# Interface mutations in an antibody Fv directed at FluMu gp41

The target was Mu-like prophage FluMu protein gp41, or a domain of it. The site addressed by the antibody Fv comprised several strands and their adjoining loops. All structures and outcomes reported here were predicted by a structural model and, although plausible, were not verified by experiment.

Target sequence: MIQTEFEFTLPKGYLDSEGNLHRQGVMRLSRAIDEIAPLRDPRVKSNPAYATVIILSRVITRLGALEQVTPLAIENLFAVDLNYLQTFYRQINELENQGNPDSETLSPPALPGPSY

Starting Fv: VH: EVQLVESGGGLVQPGGSLRLSCAASGFTFSFFSMNWVRQAPGKGLEWVGEIKGKKDSYTTHYAESVKGRFTISRDDSKNSLYLQMNSLKTEDTAVYYCAREVELDNPKGETIKGFDPWGQGTTVTVSS VL: DIVMTQTPLSLSVTPGQPASISCKSSQSFLDKKDNARFNWVLQKPGQSPQRLIKEVSKRYSGVPDRFSGSGSGTDFTLKISRVEAEDVGVYYCMQLLSLPTFGQGTKLEIK

The two are predicted to dock like this:
Amino acid sequence: MIQTEFEFTLPKGYLDSEGNLHRQGVMRLSRAIDEIAPLRDPRVKSNPAYATVIILSRVITRLGALEQVTPLAIENLFAVDLNYLQTFYRQINELENQGNPDSETLSPPALPGPSY
Amino acid sequence: EVQLVESGGGLVQPGGSLRLSCAASGFTFSFFSMNWVRQAPGKGLEWVGEIKGKKDSYTTHYAESVKGRFTISRDDSKNSLYLQMNSLKTEDTAVYYCAREVELDNPKGETIKGFDPWGQGTTVTVSS
Amino acid sequence: DIVMTQTPLSLSVTPGQPASISCKSSQSFLDKKDNARFNWVLQKPGQSPQRLIKEVSKRYSGVPDRFSGSGSGTDFTLKISRVEAEDVGVYYCMQLLSLPTFGQGTKLEIK
């Protein structure tokens, strides 16, 4: 059975309007459509970095008790959390470096982020 | 859109059994602890028991008044919570609510706990 | 079990006047970690319970600012600065320091 969902804990957490931090979440493996669909968004045309916001909003299936993880929620993350999620995204979706002495990197990583 | 809906209430004789269900939607059920709370006619709220989520290995805890008679279980694949009630007594007559336990942090790193949402309740009547 | 004791158990208030509800805990809330485990819950007539205040004093979204909570240690208070008709219901304090327990409830009515 192939693991397609991976749990994470944000360094700071998404701060909601009630003063709660939503730190624990789940990211699924990315599919080709998740990389392609964001290119249709007009905001990506004016700022290519916005593609990351849309990709993350698609592949994060849970963040705390949020009803849904929207692009707006991703926009409102602390910078350290966004950087953490970008690293986590690459780690679970990138399998490549053949001949790499760290063959364990092909398995779901133990993320160092929560130890900040 | 986060919802809890209880079902399975009804009339039952003392010593009988009944199984309540709580259907969850709009959230990832397996990540949350779930609770049963009851309210006897004209009385206040009484906590019945809890079942933890997947992270805490589905551990259960019960109020002393129901320990040994009631069993809480869940099926995360069906987003469902259950309460098996055995050896029912007339004092078990109540509206039974399920509630999701929300466990989040505040900016100081302190764990905030509360129940949200609550279901609409299902009525259990235990009488001869 | 931690016993939560509310006073009064019933309160009749003229619209526009203040209301105050006390909750005493058999176990002290020692610090802010403990206070994060204290809640007020409202049950309106014919409805299921709903969240009202968390962390002793923090209102949930949609709760009017006329509601305020305070307290520490064993003594907690819920105040409504100007009671309105929609505030009718039963108010419960609740602890989640250990196995959850509720106060007996305070029924708020309009004169």

Numbering is sequential along each chain; antibody residues are marked VH or VL, and unmarked residues belong to the target. Each step mutated the incumbent, the best design up to that point.

1. VH Phe31Pro/Ile112Leu altered a CDR-H1 ring lying against Val26 and Arg62 and a CDR-H3 side chain resting on Asn20. The pair was a heavy loser for predicted binding. No reliable pose emerged. Proline may have removed useful packing and distorted the loop, but its effect was not separated from that of the leucine.

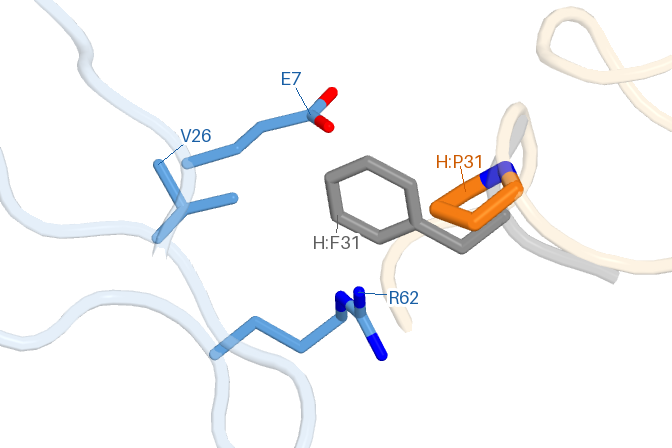
VH Phe31Pro overlaid on the incumbent's pose near Glu7, Val26 and Arg62, with the old side chain gray, the new one orange and target residues blue. Each close-up shows one of several predicted models, with close polar atoms joined by dashes; a bond that most other predictions lack is treated as absent in the text.

2. VL Lys54Asn/Ser61Lys replaced two residues hydrogen-bonded to Glu18, the framework lysine also bonding to Asn20. Relative to the incumbent, the change was predicted to be strongly detrimental. The Fv could not be placed with confidence, perhaps because the polar network around Glu18 depended on side-chain length as well as charge.

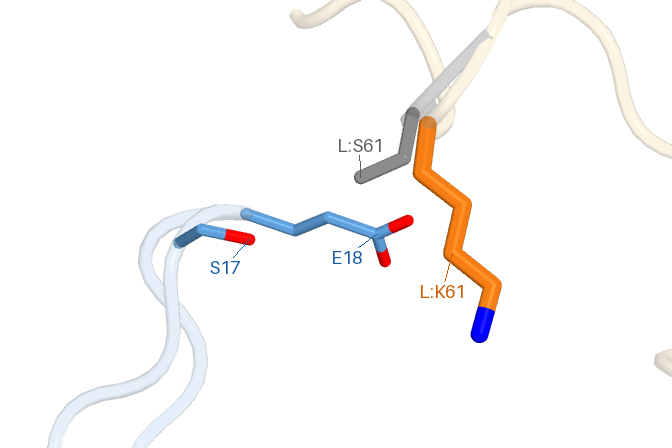
VL Ser61Lys overlaid on the incumbent's pose beside Ser17 and Glu18.

3. VH Pro107Asn changed a CDR-H3 proline that grazed Leu15, Gly19 and Leu21. With this mutation, modelled binding weakened sharply. The complex became uncertain. Since the original contacts were slight, the rigid proline may have served mainly to shape the loop.

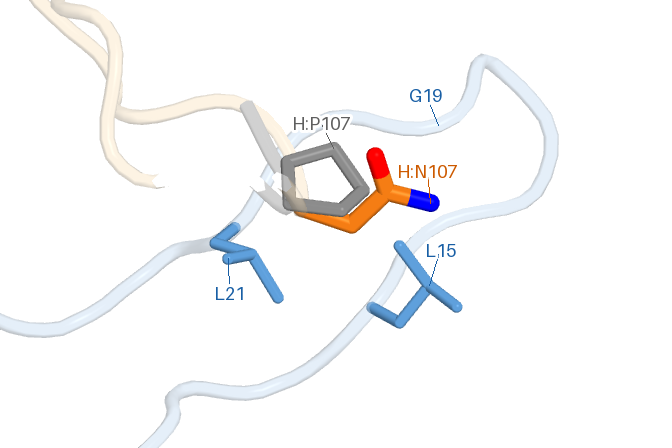
VH Pro107Asn with Leu15, Gly19 and Leu21.

4. VH Pro107Asp/VL Tyr60Asn exchanged the same proline and a CDR-L2 tyrosine that brushed Glu18. The variant was expected to bind far worse than the incumbent. It had no dependable pose. Loss of the proline could have sufficed, judging from step 3.

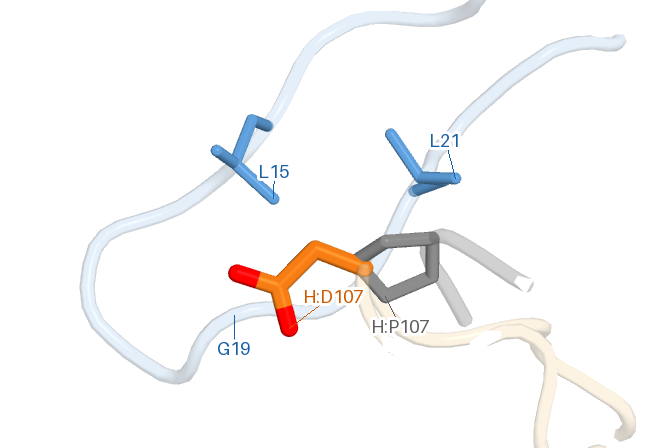
VH Pro107Asp with Leu15, Gly19 and Leu21.

5. VH Phe32Val shortened a CDR-H1 side chain packed against Ala65. The substitution greatly reduced predicted affinity. New contacts could not be assigned, but valine was plausibly too small to cover Ala65 or support the surrounding loops.

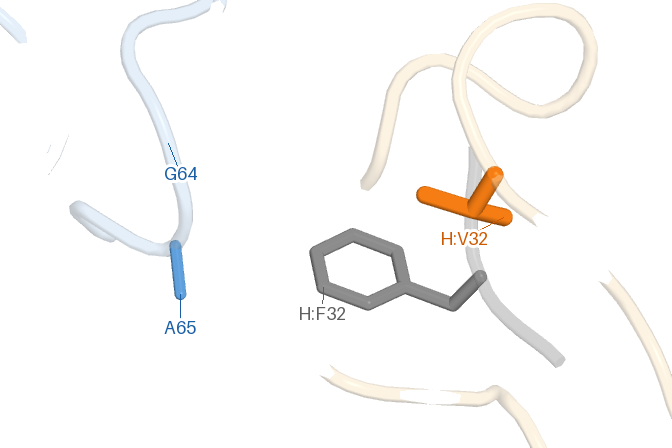
VH Phe32Val beside Gly64 and Ala65.

6. VH Ile112Val/VL Lys54Tyr changed two partners of Asn20, of which the lysine also bonded to the Glu18 backbone. Introducing them lowered computed binding severely. No convincing arrangement resulted. Valine offered less packing surface and tyrosine lacked the charged amine, and either could have been responsible.

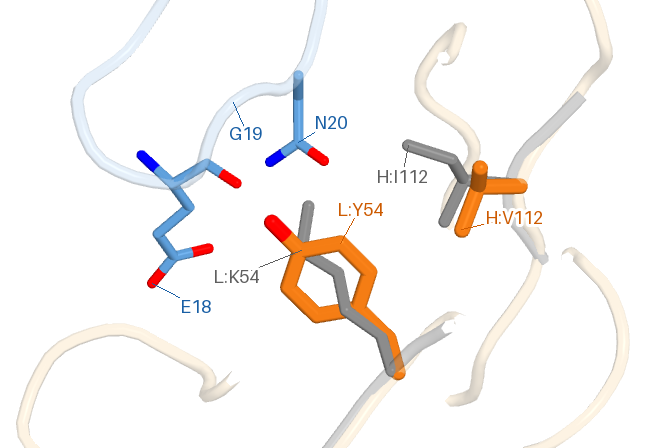
VL Lys54Tyr and VH Ile112Val overlaid on the incumbent's pose near Glu18, Gly19 and Asn20.

7. VH Arg100Leu/VL Ser61Val replaced a CDR-H3 arginine marginally touching Ala65 and the serine bonded to Glu18. In predicted binding, the pair lost by a wide margin. The pose was unresolved. As in step 2, removal of the serine hydroxyl was a possible cause, although neither step isolated it.

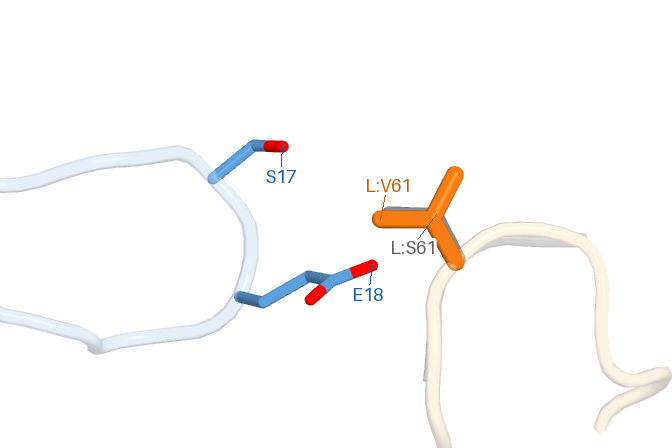
VL Ser61Val overlaid on the incumbent's pose beside Ser17 and Glu18.

8. VH Thr28Gln/Phe31Tyr altered two CDR-H1 residues lying against Arg62, the phenylalanine also meeting Val26. The combination was predicted to benefit binding and became the incumbent. Both new residues packed against Arg62; the ring no longer engaged Val26, and the glutamine hydrogen-bonded to the Thr61 backbone. Longer polar groups may have suited this charged part of the site.

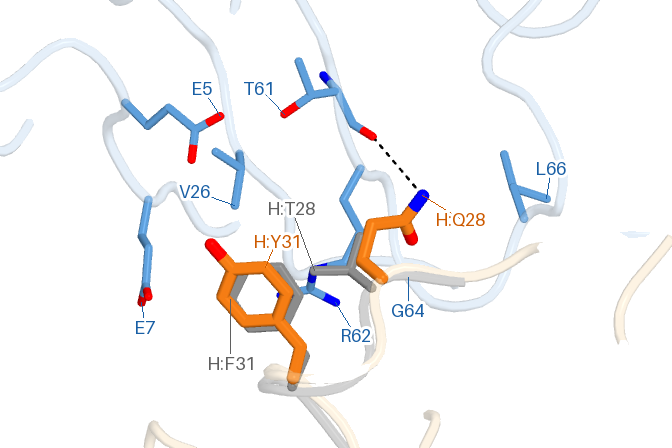
VH Phe31Tyr and VH Thr28Gln among Glu5, Glu7, Val26, Thr61, Arg62, Gly64 and Leu66.

9. VH Gln28Met/Asn106Trp replaced that glutamine, the partner of Thr61 and Arg62, and a CDR-H3 asparagine skimming Gly19 and Leu21. When both were applied, modelled binding became much weaker. No trustworthy pose remained. Methionine could not donate the amide's hydrogen bond, and tryptophan may have crowded CDR-H3.

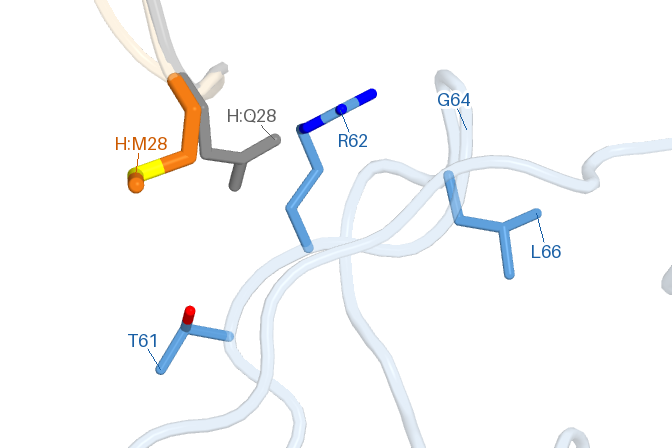
VH Gln28Met overlaid on the incumbent's pose near Thr61, Arg62, Gly64 and Leu66.

10. VH Tyr31Phe removed only the hydroxyl from the ring resting on Arg62. The variant was predicted to bind worse than the incumbent, so tyrosine stayed. Phenylalanine contacted Gln24 and Arg62. The comparison supported a role for the hydroxyl in the gain at step 8, although no specific contact explained it.

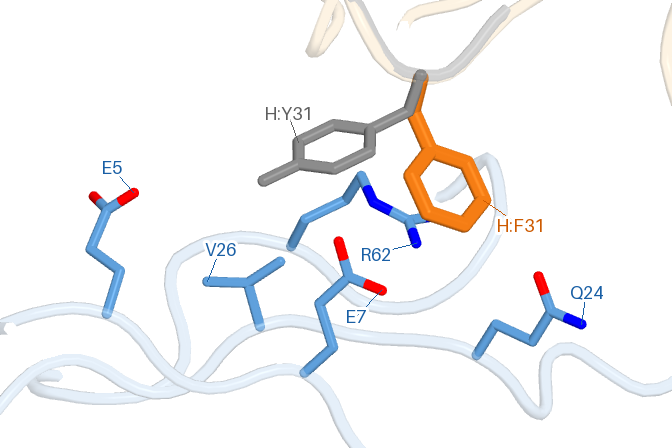
VH Tyr31Phe with Glu5, Glu7, Gln24, Val26 and Arg62.

11. VH Gly114Phe added a ring at a CDR-H3 position without a persistent target contact. The substitution enhanced predicted affinity and was carried forward. The phenylalanine only brushed Asn20, but VH Ile112 recovered the packing against Asn20 seen in the starting design. The benefit may therefore have been indirect, through a better-ordered loop.

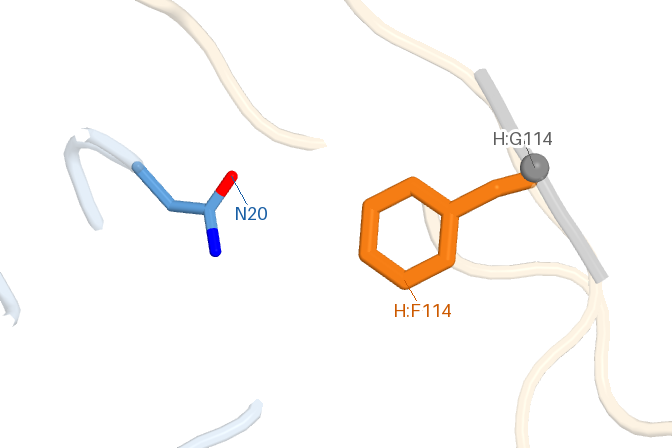
VH Gly114Phe near Asn20.

12. VH Gly26Arg/VL Tyr60Ala changed residues in glancing contact with Glu67 and Glu18, respectively. Introducing the pair raised computed binding, and both mutations were kept. The arginine lay against Glu67, while the alanine remained peripheral to Glu18. A long cationic side chain plausibly complemented the glutamate, but no salt bridge was seen and neither mutation was tested alone.

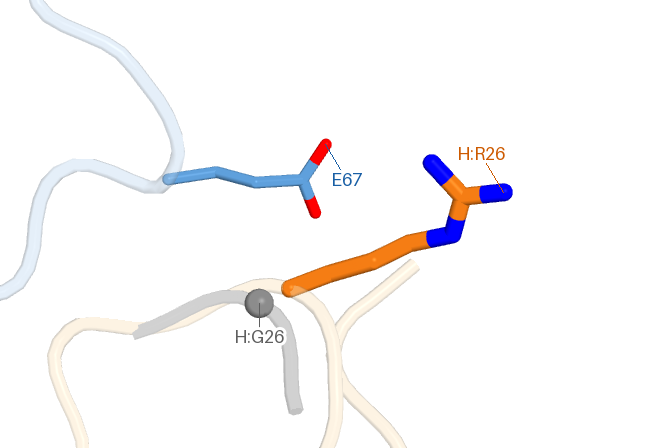
VH Gly26Arg beside Glu67.

13. VH Asp105Leu/Pro107Tyr replaced an aspartate that made a salt bridge with Arg23 and a main-chain hydrogen bond with Leu21, together with the proline, by then packed against Leu21. The pair was a decisive loser for modelled binding. Leucine still met Arg23 but made neither polar interaction, and tyrosine only grazed Leu15 and Leu21. Lost charge pairing and altered loop shape were both plausible causes.

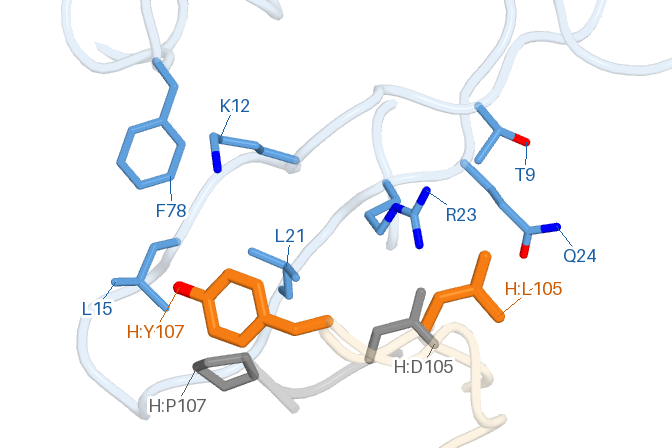
VH Asp105Leu/Pro107Tyr among Thr9, Lys12, Leu15, Leu21, Arg23, Gln24 and Phe78.

14. VH Gln28Trp/Asn106Ile exchanged the glutamine, which at this stage contacted Arg62 and bonded to the Glu67 backbone, and the asparagine bordering Gly19 and Leu21. The change was predicted to be highly detrimental to binding. Tryptophan retained Arg62 without the hydrogen bond, and isoleucine made no lasting contact. VH Tyr31 also lost its renewed packing with Val26, and VH Leu104 its packing with Gly64 and Ala65, suggesting a wider shift of the interface.

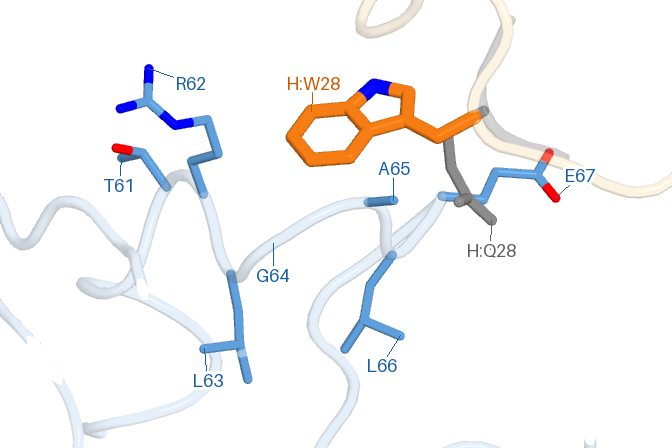
VH Gln28Trp near target residues Thr61 to Glu67, with the incumbent overlaid on the new pose.

15. VH Arg26Gly/Leu104Tyr removed the arginine lying against Glu67 and enlarged a CDR-H3 leucine seated among Asn20, His22, Gly64 and Ala65. With both applied, binding was expected to weaken greatly. The Fv had no well-defined placement. Tyrosine may have been too bulky for that space, and the missing arginine may have added to the cost.

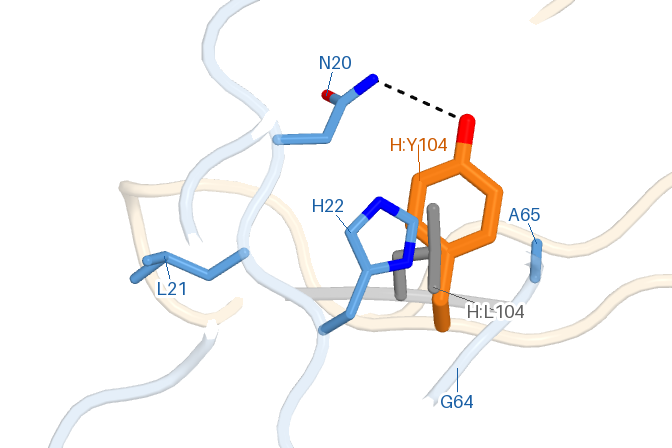
VH Leu104Tyr with Asn20, Leu21, His22, Gly64 and Ala65.

16. VH Leu104Ile changed only the branching of the side chain between Asn20, His22, Gly64 and Ala65. Relative to the incumbent, it was predicted to bind far worse. Isoleucine contacted Asn20, Leu21 and His22 but no longer Gly64 or Ala65. VH Asp105 lost its packing and salt bridge with Arg23, and VH Pro107 traded Leu21 for Leu15. Branching nearer the backbone probably displaced the loop.

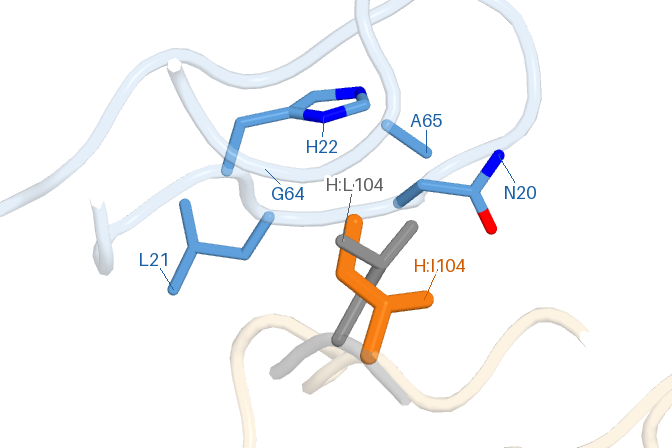
VH Leu104Ile with Asn20, Leu21, His22, Gly64 and Ala65.

The best design overall was that of step 12, carrying VH Gly26Arg/Thr28Gln/Phe31Tyr/Gly114Phe and VL Tyr60Ala. Its interface was modelled with confidence, and its predicted binding ranked far above that of the starting Fv.

Final Fv: VH: EVQLVESGGGLVQPGGSLRLSCAASRFQFSYFSMNWVRQAPGKGLEWVGEIKGKKDSYTTHYAESVKGRFTISRDDSKNSLYLQMNSLKTEDTAVYYCAREVELDNPKGETIKFFDPWGQGTTVTVSS VL: DIVMTQTPLSLSVTPGQPASISCKSSQSFLDKKDNARFNWVLQKPGQSPQRLIKEVSKRASGVPDRFSGSGSGTDFTLKISRVEAEDVGVYYCMQLLSLPTFGQGTKLEIK

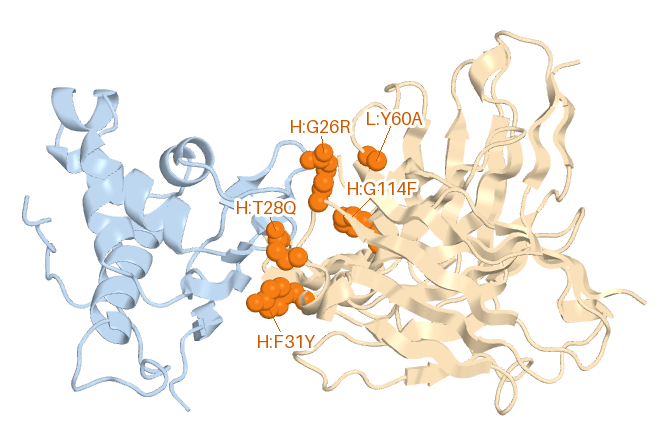
The final complex, with the target pale blue, the Fv pale orange and side chains differing from the start as orange spheres.

The predictions favored a CDR-H3 with leucine at VH 104, spanning Asn20, His22, Gly64 and Ala65, an aspartate at VH 105 facing Arg23, proline at VH 107, and isoleucine and phenylalanine at VH 112 and 114 near Asn20. In CDR-H1, they favored arginine at VH 26 beside Glu67, a hydrogen-bonding amide at VH 28, tyrosine at VH 31 against Arg62, and phenylalanine at VH 32 over Ala65. Glu18 was held by a salt bridge from VL Arg51 and hydrogen bonds from VL Lys54 and VL Ser61, whereas VL 60 needed no ring. Single mutations supported the preferences at VH 31, 32, 104, 107 and 114; the others rested on contacts or paired changes. The predictions disfavored replacing the CDR-H3 proline, reshaping the central leucine, shrinking the CDR-H1 aromatics, and combinations that disturbed the polar contacts with Glu18, Arg23 or the target backbone.